Engineer: How does a nanobody grip a patch of loops where aromatic and aliphatic side chains lie among serines, histidines and glutamates? It has to cover the greasy groups without stranding the polar ones. The target is acyl-[acyl-carrier-protein]--UDP-N-acetylglucosamine O-acyltransferase from Enterobacterales.

Target sequence: MIDPTATIHPSSVIEEGAIIGARVHIGPFCFIGANVEIGEGTVLKSHVVVNGHTRIGKDNQIYQFASIGEVNQDLKICR

Starting nanobody: EVQLLESGGGLVQPGGSLRLSCAASGRNFIIIAMGWFRQAPGKGREFVATIKWRSGSTYYGDSVKGRFTISRDNSKNTAYLQMNSLRAEDTAVYYCAARVRLLIGDSPGPVEIYWGQGTQVTVSS

Analyst: Every structure and effect on binding discussed here comes from computation, with no measurement behind it. Numbering runs sequentially along each chain, without an antibody scheme.

Engineer: What does Ala97Trp do in the binder's CDR3?

Analyst: Predicted affinity falls sharply. Ala97 rests against target Phe29, and the mutant has no reliable pose, suggesting that an indole cannot fit where a methyl sits.

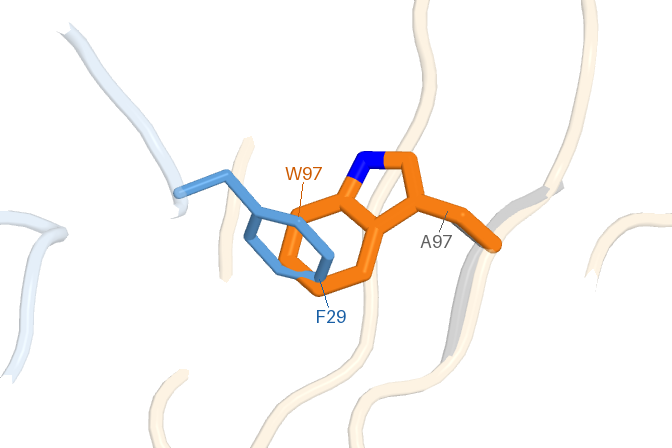
Ala97Trp is overlaid on the earlier pose beside target Phe29, with the old side chain gray, the new one orange and the target blue. In every panel, a dashed line is a polar contact in that particular model; a bond that most other predictions lack is treated as absent in the text.

Engineer: And Gly35Ala in CDR1, with Thr50His and Tyr59Glu in CDR2?

Analyst: Predicted affinity falls. Originally, Gly35 grazes target Phe29, Thr50 meets target Ser11 and Phe29, and Tyr59 covers target Pro10 and Ser11. The mutant cannot be placed confidently, and no single change can be blamed.

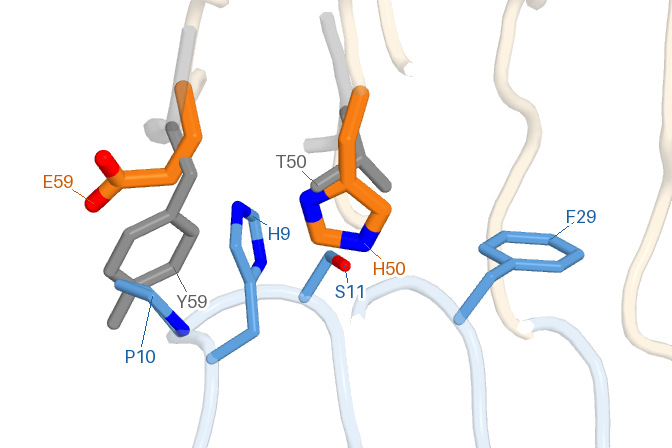
Thr50His and Tyr59Glu appear with target His9, Pro10, Ser11 and Phe29.

Engineer: What about Gly35Val and Tyr59Lys, plus Val111Glu in CDR3?

Analyst: There is a large fall in predicted affinity, with no dependable pose. Val111 normally lies against target Phe31. Putting charges at two packing positions could be costly, as could crowding at binder position 35.

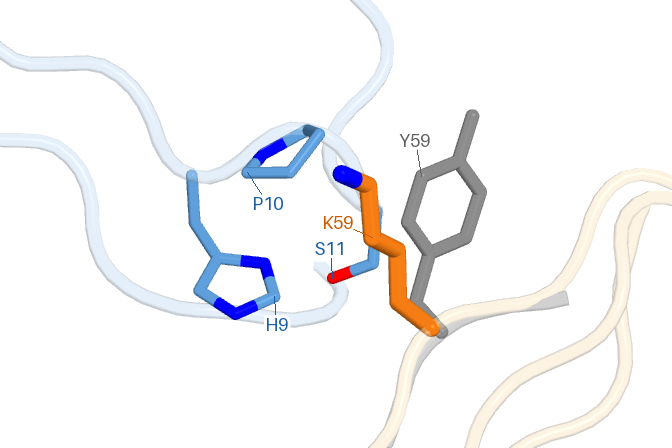
Tyr59Lys is overlaid on the earlier pose near target His9, Pro10 and Ser11.

Engineer: How does Arg99Asp fare in CDR3?

Analyst: Predicted affinity falls. Arg99 hydrogen-bonds to the backbone of target Ser11 and Phe29 and touches Val13 and Phe29. The mutant's pose is uncertain, but a short carboxylate plausibly suits these hydrophobic neighbours poorly.

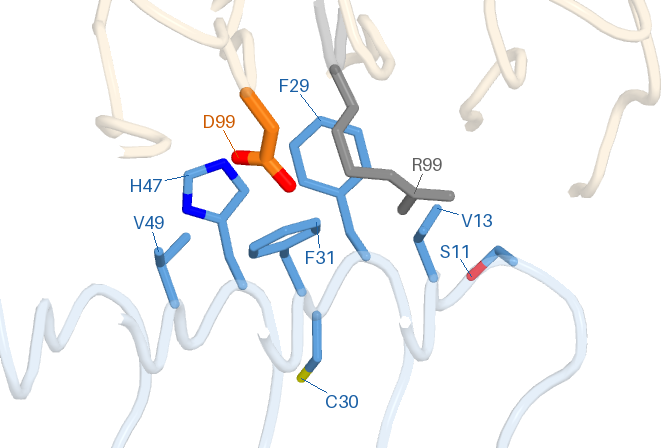
Arg99Asp is shown amid target residues including Ser11, Val13, Phe29 and Phe31.

Engineer: And Thr50Asn alone?

Analyst: Predicted affinity falls here too, so the starting design remains the running best. No clear pose emerges. Asparagine lacks threonine's methyl group and branching near the backbone, which may matter against target Ser11 and Phe29.

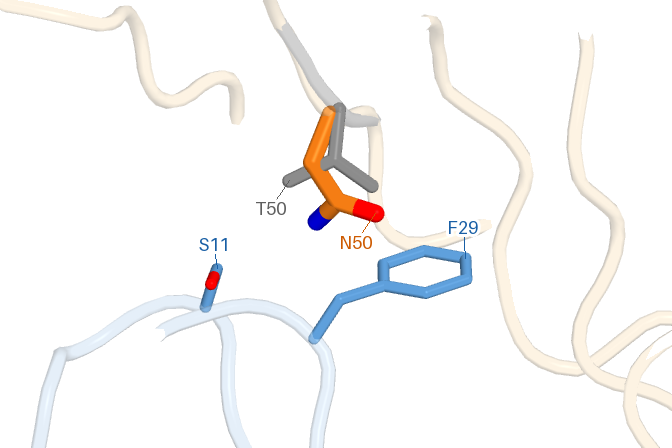
Thr50Asn is overlaid on the earlier pose beside target Ser11 and Phe29.

Engineer: What does Arg99Thr do?

Analyst: Predicted affinity rises sharply, and this mutant becomes the running best. Threonine gives up arginine's contacts, including both hydrogen bonds, and settles against target Phe31. Binder Ala33 loses target Phe29, but binder Ile32 now reaches target Val13 and Phe31, and binder Lys52 gains a hydrogen bond to the backbone of target Ser12. Removing a long, charged side chain may let the neighbouring loops fit better.

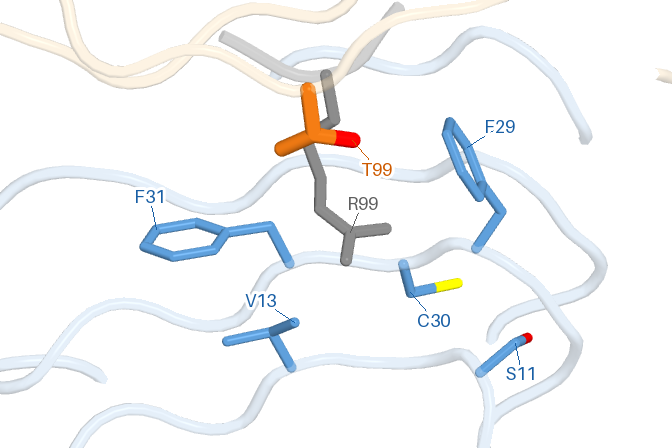
Arg99Thr appears with target Ser11, Val13, Phe29, Cys30 and Phe31.

Engineer: With Thr99 carried forward, what about Pro110Thr in CDR3?

Analyst: Predicted affinity holds about level, so the change is not kept. Proline only brushes target Asn51, while threonine contacts target Glu70, with no evident benefit.

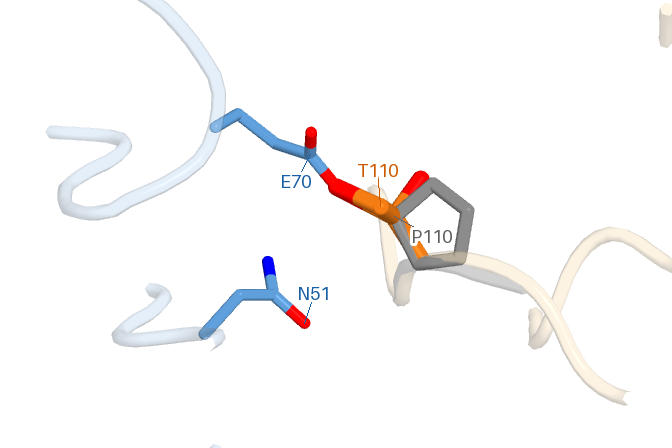
Pro110Thr is shown with target Asn51 and Glu70.

Engineer: And Ile30Ser in CDR1?

Analyst: It leaves predicted affinity essentially unchanged. Neither residue keeps a steady contact with the target, and Ile30 stays.

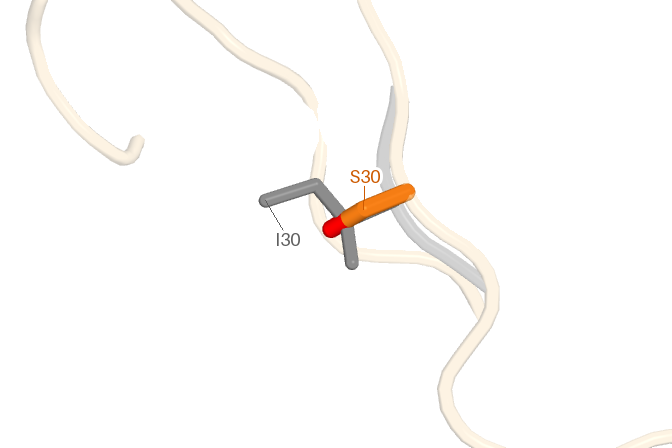
Ile30Ser is shown with the old binder overlaid on the new pose and no target residue close enough to draw.

Engineer: How about Asp106Ser in CDR3?

Analyst: Predicted affinity again stays about the same, and the change is set aside. Neither side chain engages the target steadily. Binder Glu112 comes near the like charge of target Glu70, without an apparent net penalty.

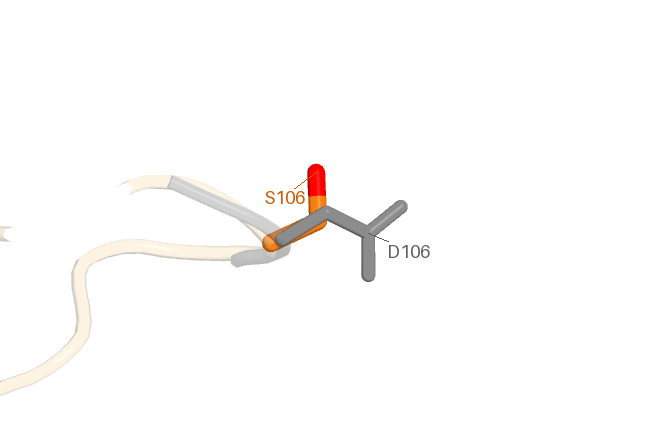
Asp106Ser is shown with no target residue close enough to draw.

Engineer: What happens with Val111Tyr?

Analyst: Predicted affinity falls steeply. Tyrosine keeps valine's contact with target Phe31 and its backbone hydrogen bond to target Asn51, and adds target Val49. Binder Pro110 also closes on Asn51. However, binder Ile32 loses target Val13, and binder Lys52 loses its bond to target Ser12. The larger ring may shift the binder, gaining local contact at the expense of other loops.

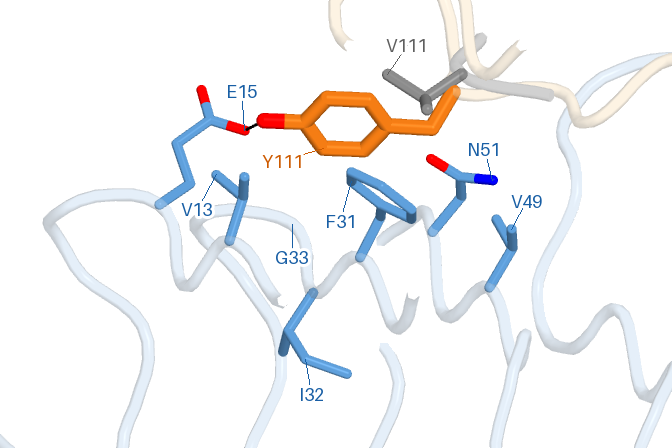
Val111Tyr appears among target residues including Val13, Phe31, Val49 and Asn51.

Engineer: And Thr99Tyr, Pro110Asp and Ile113Phe, all in CDR3?

Analyst: Together they bring a large fall in predicted affinity. Tyr99 spreads over target Phe29, Cys30, Phe31 and Val49, with hydrogen bonds to the backbone of Phe29 and Val48. Asp110 meets target Asn51, and binder Lys52 gains target Val13. Phe113 retains target Phe29 and His47 but loses Val49. These contacts, mostly gains, do not explain the fall.

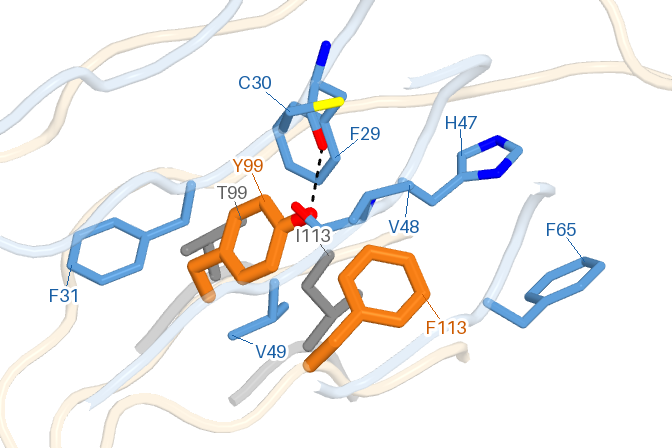
Thr99Tyr and Ile113Phe appear with target residues including Phe29, Phe31, His47 and Val49.

Engineer: What does Arg101Gly do in the same loop?

Analyst: Predicted affinity falls a long way, and the pose becomes uncertain. Arg101 forms a salt bridge with target Glu15. Glycine cannot supply that charge and may also loosen the loop.

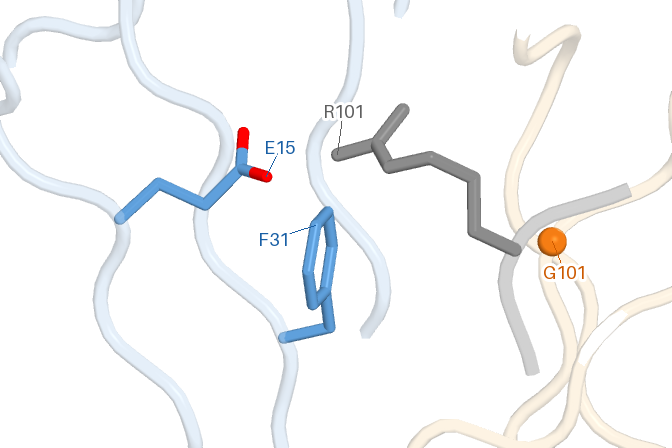
Arg101Gly is shown with target Glu15 and Phe31.

Engineer: And Ile113Val?

Analyst: The fall in predicted affinity is large, with no trustworthy pose. Ile113 fits against target Phe29, His47 and Val49. Valine is similarly hydrophobic but one carbon smaller, so exact reach appears to matter.

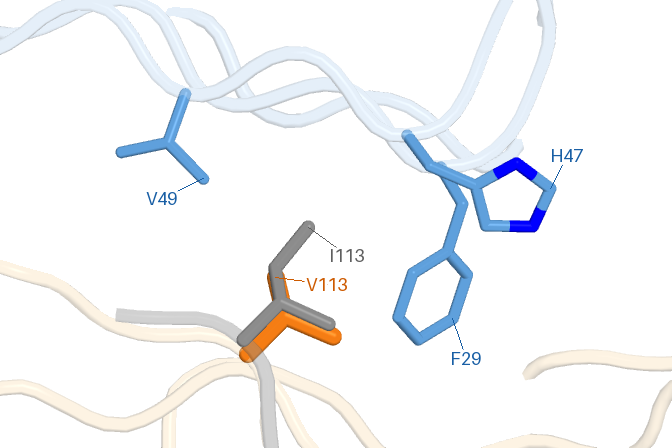
Ile113Val appears beside target Phe29, His47 and Val49.

Engineer: How do Tyr59Gln, Ala97Pro and Pro110Ser fare together?

Analyst: Predicted affinity falls sharply. Gln59 keeps target Pro10 but loses Ser11, and binder Lys52 loses its bond to target Ser12. Pro97 still meets target Phe29, and Ser110 still only skims target Asn51. Reduced CDR2 coverage or backbone strain from the new proline could contribute, but their effects cannot be separated.

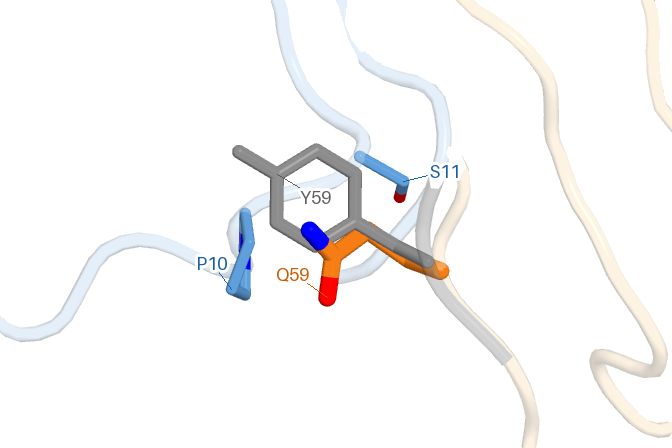
Tyr59Gln is shown with target Pro10 and Ser11.

Engineer: What about Ile32Asn in CDR1?

Analyst: Predicted affinity falls far below that of the running best. Isoleucine spans target Val13 and Phe31, whereas asparagine hardly reaches Phe31. A polar amide seems a poor substitute on this greasy surface, despite its similar size.

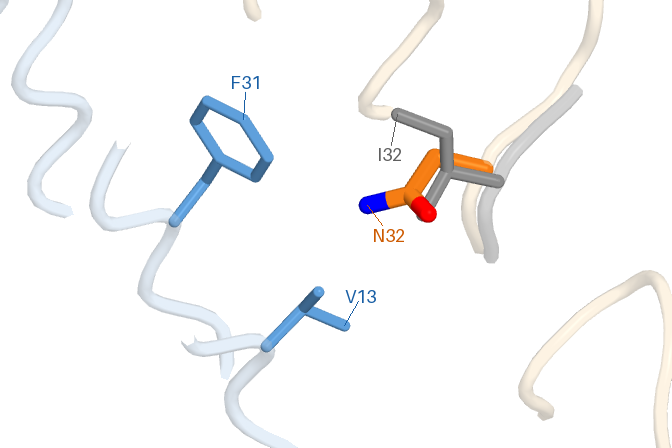
Ile32Asn appears beside target Val13 and Phe31.

Engineer: And Thr50Ile, Tyr59Ile and Thr99Asp?

Analyst: This mutant shows a steep fall in predicted affinity and has no convincing pose. It replaces CDR2 residues facing target Pro10, Ser11 and Phe29, and puts a charge where Thr99 meets target Phe31. Aspartate is suspect given Arg99Asp, but either isoleucine could also contribute.

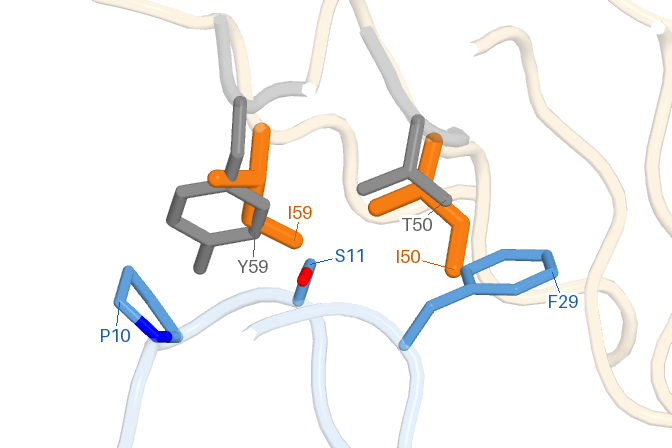
Tyr59Ile and Thr50Ile are shown with target Pro10, Ser11 and Phe29.

Engineer: What about Ile30Ser, Thr99Met and Pro110Thr?

Analyst: Predicted affinity rises, and all three changes enter the running best. Where threonine touches only target Phe31, Met99 lies across Val13, Phe29, Cys30 and Phe31. Thr110 rests on target Asn51, while Ser30 makes no lasting contact. Binder Ala33 regains target Phe29, and binder Ile32 loses target Phe31. Since the other two changes are each about neutral alone, flexible, nonpolar methionine is the likeliest contributor, though a joint effect remains possible.

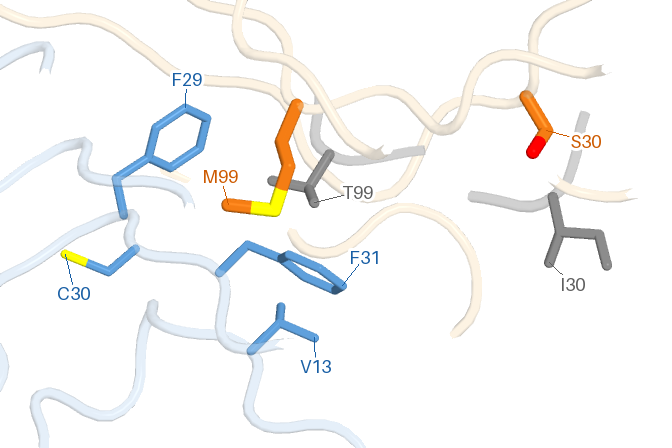
Thr99Met and Ile30Ser are shown with target Val13, Phe29, Cys30 and Phe31.

Engineer: Which design is best overall?

Analyst: That mutant, which differs from the start by Ile30Ser, Arg99Met and Pro110Thr. Its predicted affinity is far higher than the starting design's, with moderate confidence in the modelled interface.

Final sequence: EVQLLESGGGLVQPGGSLRLSCAASGRNFSIIAMGWFRQAPGKGREFVATIKWRSGSTYYGDSVKGRFTISRDNSKNTAYLQMNSLRAEDTAVYYCAAMVRLLIGDSPGTVEIYWGQGTQVTVSS

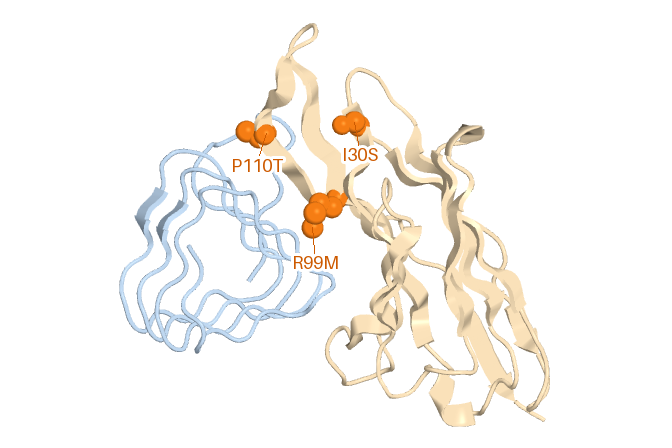
The final complex shows the target in pale blue and the binder in pale orange, with Ile30Ser, Arg99Met and Pro110Thr as orange spheres.

Engineer: So what does this target want from a binder?

Analyst: The predictions favor closely fitted, uncharged side chains over target Val13, Phe29, Phe31 and Val49. On the binder, that means methionine or threonine at position 99, isoleucine at 32 and 113, valine at 111 and a small alanine at 97.

Around that core, they favor keeping binder Arg101 paired with target Glu15, and binder Thr50 against target Ser11 and Phe29. Binder Tyr59 covers target Pro10 and Ser11, although it is only ever changed in combination. Binder Lys52 bonds to the target backbone, and framework Phe37, Arg45, Phe47 and Trp115 extend the modelled interface, but no mutant tests them. Binder positions 30, 106 and 110 appear tolerant.

The predictions argue against aspartate at 99, asparagine at 32 or 50, large rings at 97 or 111, shortening Ile113 and removing the salt bridge. Extra contacts alone do not ensure higher predicted affinity, so each side chain needs judging by how the whole interface fits around it.